Q: The target is a putative TetR family transcriptional regulator from Erythrobacteraceae, possibly just one domain of it: MTKTEALPRRESNKAKNRAAILEAALAKFGEKSVNTTTMDEIAEQAKISRATLFNYFPSKADIVGAIIEQMDDGFIAQMDRFAGFDLPVGPRVEEFFRAHARDLETRWCRFRPMVGITVQGWDEEVGAKRIQRLNAAFMRLVHDAPEGERLALAEVLTGTYVGIVHNWRYESGYALEDRLAAAARLVTKSL

The starting design is a 65-residue minibinder: VTLKELAESDDPEHIEFMKELAEENGFIVDEDGYVYQKNGEELTEPDLKWLNFSAMMYRLFLASQ

Modelled complex:
């Protein structure tokens, strides 16, 4: 079970094709928008048939959800890294928000069309699972907050993050790093 | 662990991305391409997971096609 060998060849090819579809969709969303991009355009960009695309993703909403899941995986991995820092809860959350904001504004800026989309409005089950994952990750980030307050803090941090990146997506010149940092200080002020 | 191992690629562009990412995020990269925590200690499991994930995201979504 602890083998270091690569995934089976069939699974590796399936994973590569799936990723290629997500990349093609992201490219089209950045060129146009999520709303105006069609499944046919994504298939063309990915250099696959429409039938093949639908075998991987039944709808554009499924593609959007998969891209958001990838972004969340990275977000959560970064939170887990900061959870191990020797910092008080407030500064730890602030430093995490600053680091994440800088990454969004530079390295990951092509994902901006995906940030702030209300995926929850498309599928309640997907939205609920996403919020549960984010809450759990924030629970780990603030693991040393008082036990009676930890869940509420995690939920407020999740909501704060989602709301602020929503502003960033739609407001030109929005100072994301400073706004997330200020929110971190406000939310953790009484700890 | 080396930049090349973290990047899971021999492509100089991917290795350079990993170096920039690591240095900007408080990691130390030595002359031989080994990556350490700021305090000189070996990378933690969360460090490795985040760096490997970032390398994967770069290869799949940011690197030139």
């Amino acid at each position: 079970m602890t083998k270091t060998e690569a995934l089976p060849r069939r699974e590796s090819n399936k994973a590569k094709n799936r990723a290629a579809i997500l990349e093609a969709a992201l490219a089209k969303f950045g060129e146009k928008s999520v709303n105006t991009t069609t499944m046919d355009e994504i298939a063309e960009q990915a250099k696959i048939s429409r039938a093949t695309l639908f075998n991987y993703f039944p709808s554009k909403a499924d593609i959007v959800g998969a891209i958001i899941e990838q972004m969340d995986d990275g977000f959560i991995a970064q939170m887990d890294r900061f959870a191990g820092f020797d910092l008080p809860v407030g500064p730890r959350v602030e430093e995490f928000f600053r680091a994440h904001a800088r990454d969004l504004e530079t390295r990951w800026c092509r994902f901006r069309p995906m940030v702030g989309i209300t995926v929850q409005g498309w599928d309640e089950e997907v939205g609920a699972k996403r919020i549960q994952r984010l809450n759990a990750a924030f629970m780990r980030l603030v693991h040393d907050a008082p036990e009676g307050e930890r869940l509420a803090l995690a939920e407020v941090l999740t909501g704060t993050y989602v709301g602020i990146v929503h502003n960033w997506r739609y407001e030109s010149g929005y100072a994301l790093e400073d706004r997330l940092a200020a929110a971190a200080r406000l939310v953790t002020k009484s700890l | 662990v080396t930049l090349k191992e973290l990047a899971e690629s021999d492509d100089p562009e991917h290795i350079e991305f990993m170096k920039e990412l690591a240095e900007e995020n408080g990691f130390i990269v030595d002359e031989d391409g080994y990556v350490y925590q700021k305090n000189g200690e070996e990378l933690t499991e969360p460090d490795l997971k985040w760096l490997n994930f970032s390398a994967m995201m770069y290869r799949l979504f940011l690197a030139s096609q």

Where do they meet?

A: The binder's helices 2 and 3 lie against a mostly helical surface. It includes the target's charged Arg81 and Arg107 and its hydrophobic Leu26, Trp108 and Phe111. All structures and outcomes here are computed predictions, with nothing measured in a lab.

Q: Each round is compared with the best design so far. What does L21K do?

A: The binder becomes far less likely to bind, by the model. Leu21, in helix 2, packs against the target's Arg107. Lysine keeps that contact and adds a salt bridge to the target's Asp103, but the pose shifts. The bridge apparently cannot replace leucine's fit.

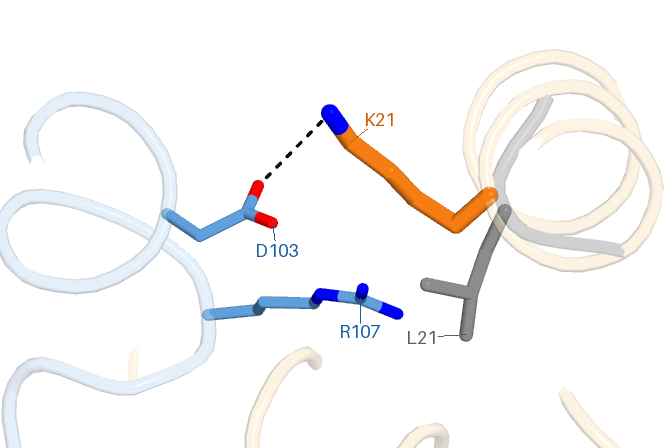
L21K near the target's Asp103 and Arg107, with the old binder laid onto the new pose, the old side chain gray, the new one orange and target residues blue. Only one of the repeated predictions is pictured each time, with dashes for its possible hydrogen bonds; the discussion ignores those that don't recur across predictions.

Q: What about E20Q?

A: Expected affinity is about the same, and the mutation is not kept. Glu20, in helix 2, only grazes the target's Arg107, and glutamine makes no lasting contact, so the charge seems dispensable.

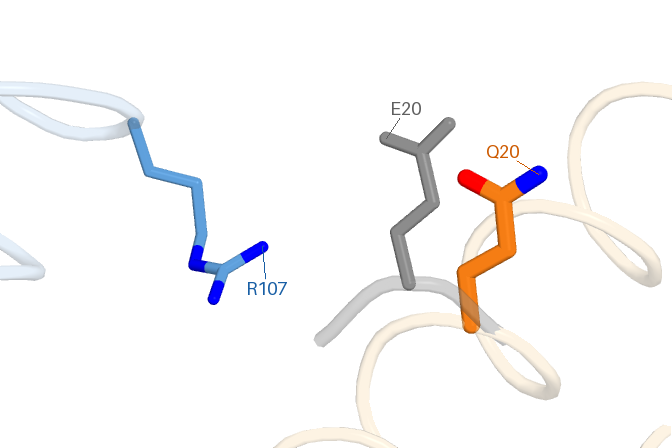
E20Q beside the target's Arg107.

Q: And P46L?

A: It is expected to reduce affinity sharply. Pro46, in helix 3, rests on the target's Asp80 and Arg81, whereas leucine leaves no reliable pose. Proline's compact, rigid ring may matter for fit or helix shape.

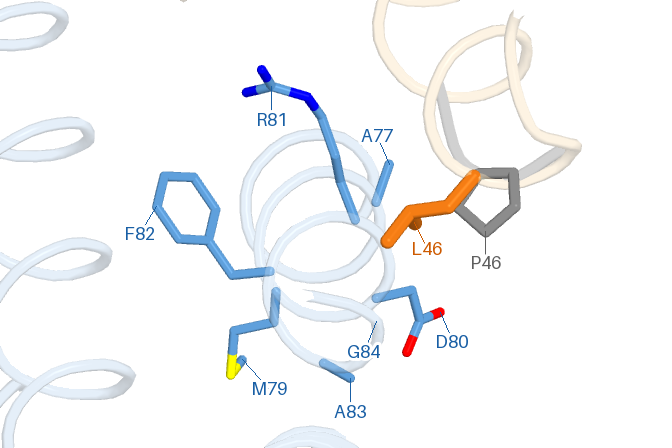
P46L laid onto the earlier pose, near the target's Asp80 and Arg81.

Q: How does E24D fare?

A: This variant is more likely to bind, by the model, and becomes the best design so far. Glu24, in helix 2, forms a salt bridge with the target's Arg107. Aspartate keeps it and also packs against that arginine, perhaps because a shorter side chain draws it closer. The binder's Ser64 also gains a hydrogen bond to the target's Glu23.

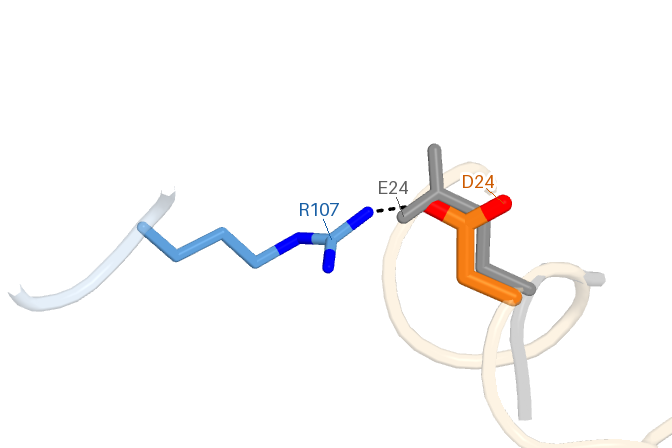
E24D beside the target's Arg107.

Q: What happens with S54K, F61L and S64N together?

A: They are expected to reduce affinity greatly. In helix 3, Ser54 brushes the target's Trp108, while Phe61 packs against target residues including Leu26 and Phe111. Ser64, in the loop beyond, bonds to the target's Glu23. The variant has no dependable pose, and no single mutation can be blamed.

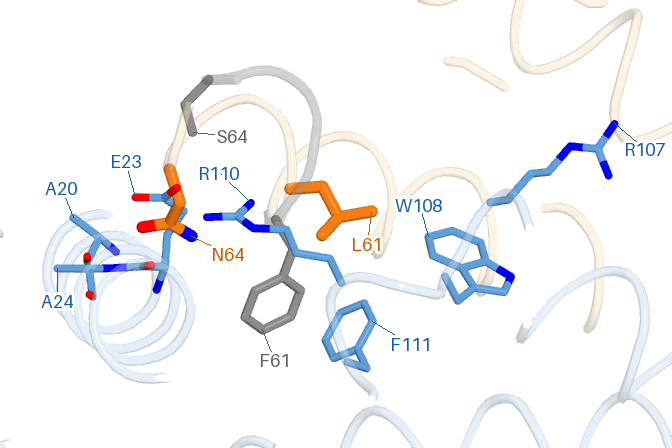
F61L and S64N laid onto the earlier pose, near the target's Glu23, Arg110 and Phe111.

Q: What does L21F do?

A: By the model, the binder is much less likely to bind. Phenylalanine touches the target's Trp108 as well as Arg107, but the binder's Glu20 and Asp24 lose contacts with Arg107, and its Leu62 leaves Trp108. Taken with the lysine result, this suggests leucine's size and shape matter, beyond being hydrophobic.

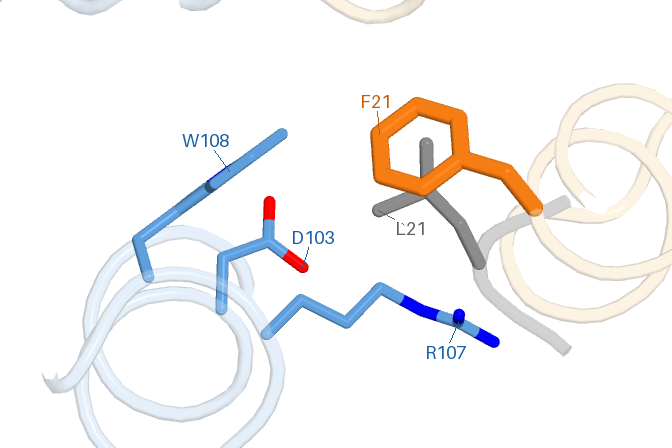
L21F near the target's Asp103, Arg107 and Trp108.

Q: And M57Q?

A: A large reduction in affinity is expected. Met57, in helix 3, nestles against the target's Gln70, Trp108 and Phe111. Glutamine is similar in length but gives no credible pose, probably because its polar amide suits those aromatic rings poorly.

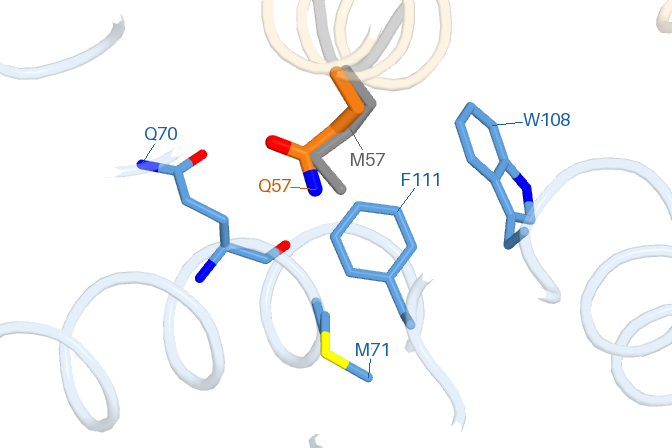
M57Q laid onto the earlier pose, near the target's Gln70, Trp108 and Phe111.

Q: How about E20G?

A: The binder is about as likely to bind, by the model, so Glu20 stays. In the best design so far, this residue hydrogen-bonds to the target's Arg107 through the backbone, which glycine also does. The binder's Ser64 loses its bond to the target's Glu23 at no evident cost.

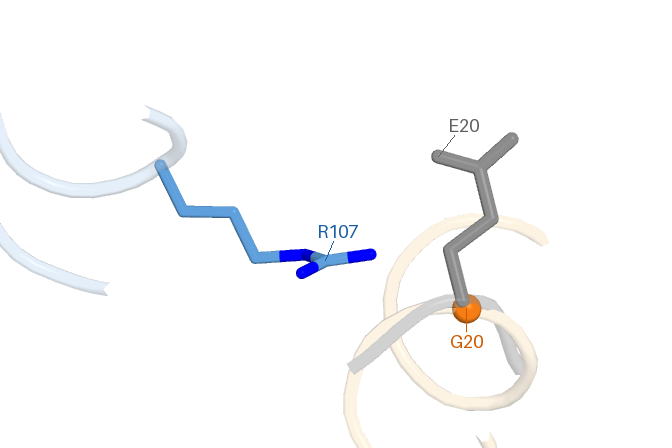
E20G beside the target's Arg107.

Q: What comes of F27Q?

A: It is expected to reduce affinity steeply. Phe27, in a binder loop, packs against the target's Arg81, and with glutamine no pose is convincing. Aromatic rings pair well with arginine's flat, charged end, which may be what is lost.

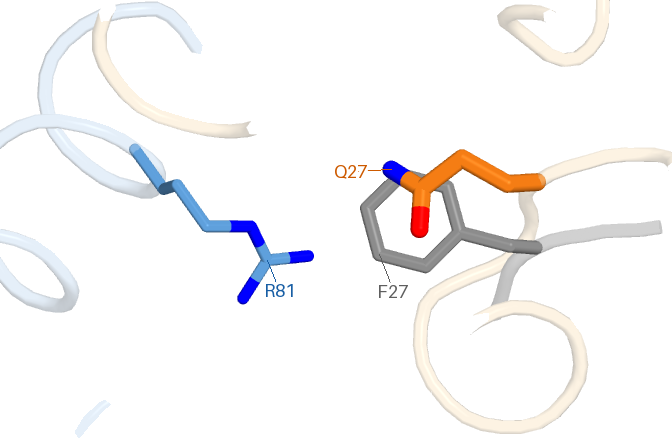
F27Q beside the target's Arg81.

Q: And N25H?

A: It is expected to enhance affinity, and it joins E24D in the best design so far. Asn25, in helix 2, makes a backbone hydrogen bond to the target's Arg81. Histidine keeps this, packs against the target's Ala99 and hydrogen-bonds to its Asp103. The polar ring's reach plausibly outweighs contacts lost by the binder's Glu20, Asp24 and Phe53.

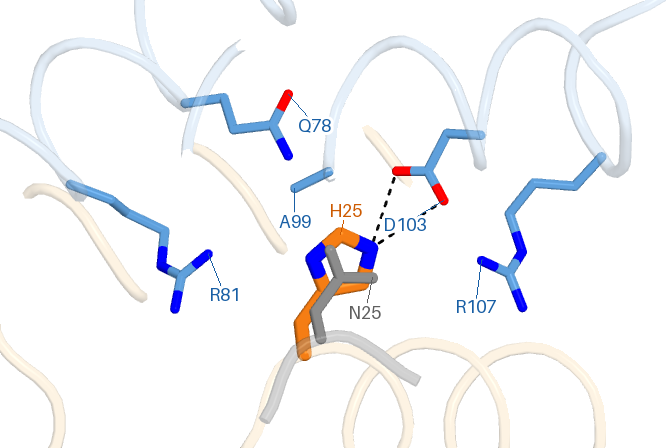
N25H among the target's Gln78, Arg81, Ala99 and Asp103.

Q: What does K49A do?

A: It makes the design less likely to bind, by the model. Lys49, in helix 3, skims the target's Leu7 and Ala77, and alanine skims only Ala77. The binder's Glu20 and Asp24 even regain contacts with the target's Arg107, so the contacts do not explain the drop.

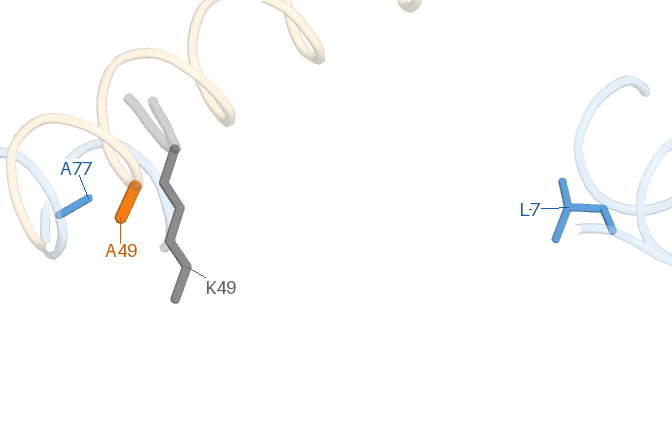
K49A near the target's Leu7 and Ala77.

Q: How does W50F fare?

A: Expected affinity hardly changes, and the best design so far stands. Like Trp50 in helix 3, phenylalanine packs against the target's Ala77, Gln78 and Arg81, so the smaller ring seems sufficient. The binder's His25 loses touch with the target's Ala99.

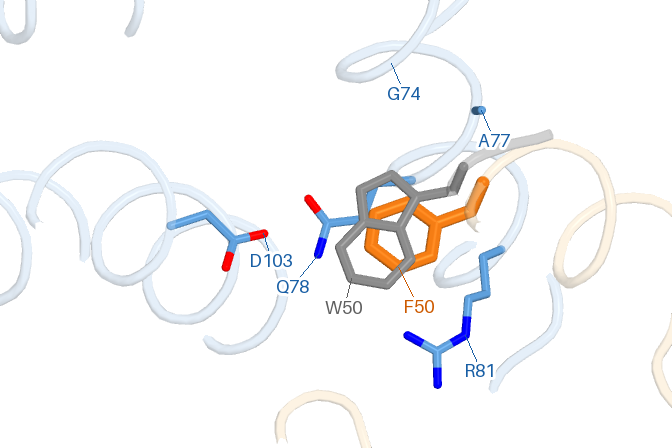
W50F against the target's Ala77, Gln78 and Arg81.

Q: What about L43E?

A: The model makes this variant far less likely to bind. Leu43, in a loop, has only glancing contact with the target's Thr4, yet glutamate leaves no trustworthy pose. So light a contact cannot explain that; the leucine may support the binder's own fold.

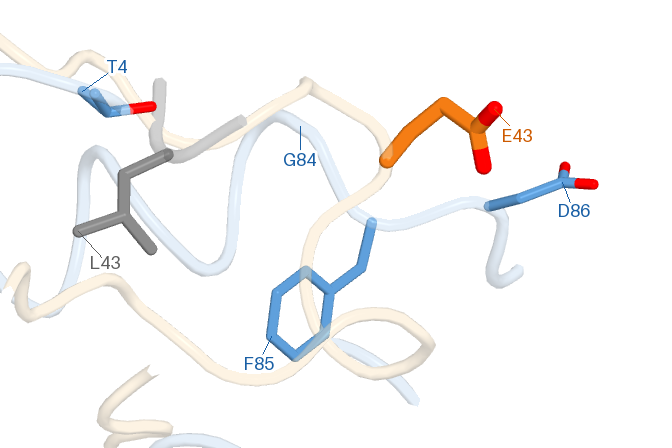
L43E laid onto the earlier pose, near the target's Thr4, Phe85 and Asp86.

Q: And S54N?

A: It leaves the design about as likely to bind, by the model, and is not kept. Where Ser54 brushes the target's Trp108, asparagine forms a hydrogen bond. That bond may only replace one with water.

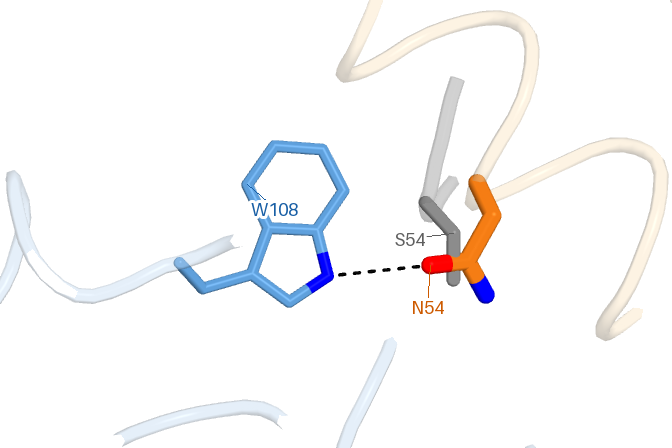
S54N beside the target's Trp108.

Q: What happens with W50F, L60A and F61L together?

A: The combination is expected to enhance affinity, and all three mutations enter the best design so far. The pose shifts. Phe50 packs against the target's Gln78 and Arg81 but leaves Ala77. Leu60, in helix 3, made only faint contacts, whereas Ala60 sits against the target's Leu26 and Phe111. Those were Phe61's partners, and Leu61 now meets the target's Arg110 and Phe111.

Smaller side chains may let the helix settle closer. W50F alone was neutral, and F61L also appeared in a poorly ranked combination, so no single mutation earns the credit.

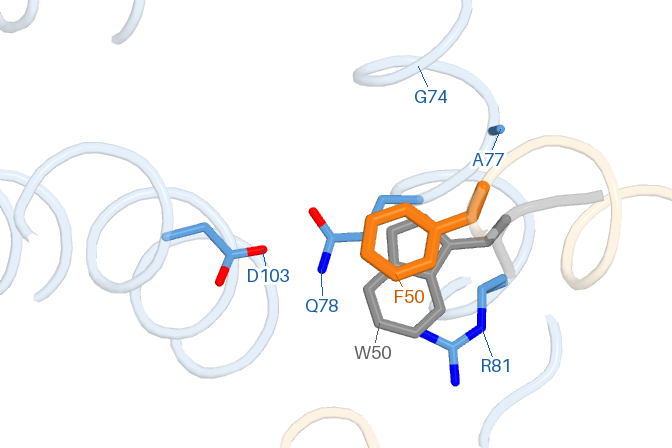
W50F near the target's Ala77, Gln78 and Arg81.

Q: What about P46Y, D47N and A60D together?

A: They leave the binder much less likely to bind, by the model, with no reliable pose. Tyrosine replaces the proline resting on the target's Asp80 and Arg81. Asparagine removes the charge behind the binder's Asp47 salt bridge to Arg81. Aspartate brings a charge to where Ala60 meets the target's Leu26 and Phe111. Any of these could be responsible.

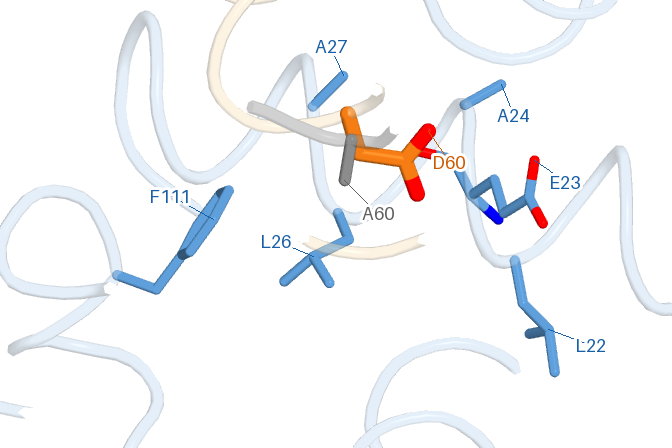
A60D laid onto the earlier pose, near the target's Glu23, Leu26 and Phe111.

Q: Which design is best overall?

A: The one carrying E24D, N25H, W50F, L60A and F61L: VTLKELAESDDPEHIEFMKELAEDHGFIVDEDGYVYQKNGEELTEPDLKFLNFSAMMYRALLASQ

By the model, it is far more likely to bind than the starting design, and its interface is predicted with confidence.

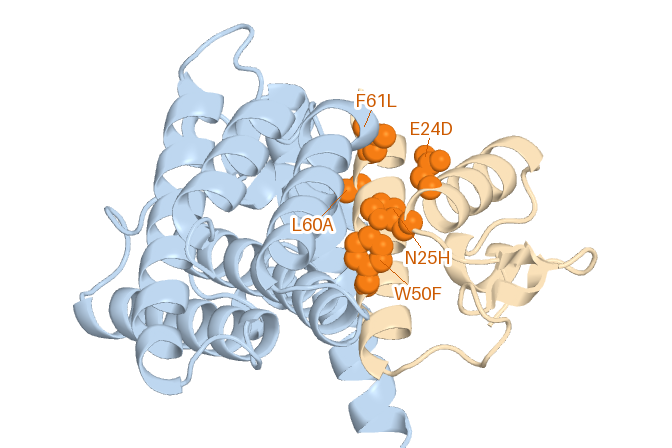
The final complex, with the target pale blue, the binder pale orange and side chains that differ from the start as orange spheres.

Q: What does this target want from a binder?

A: The predictions favor surrounding its two central arginines with packing and negative charge. The target's Arg81 takes the binder's aromatic Phe27, a ring at position 50, compact Pro46 and acidic Asp47. Its Arg107 takes the binder's Phe17, Leu21 and a short acid at 24. Between them, the binder's His25 hydrogen-bonds to the target's Gln78 and Asp103.

On the patch formed by the target's Leu26, Trp108 and Phe111, the predictions favor modest nonpolar side chains: the binder's Met57, with Ala60 and Leu61 as part of a combination. Binder position 20 is tolerant, and 54 accepts serine or asparagine.

They disfavor glutamine at binder positions 27 and 57, lysine or phenylalanine at 21, and leucine at 46. They also favor keeping the binder's Leu43 and Lys49, although both hardly touch the target.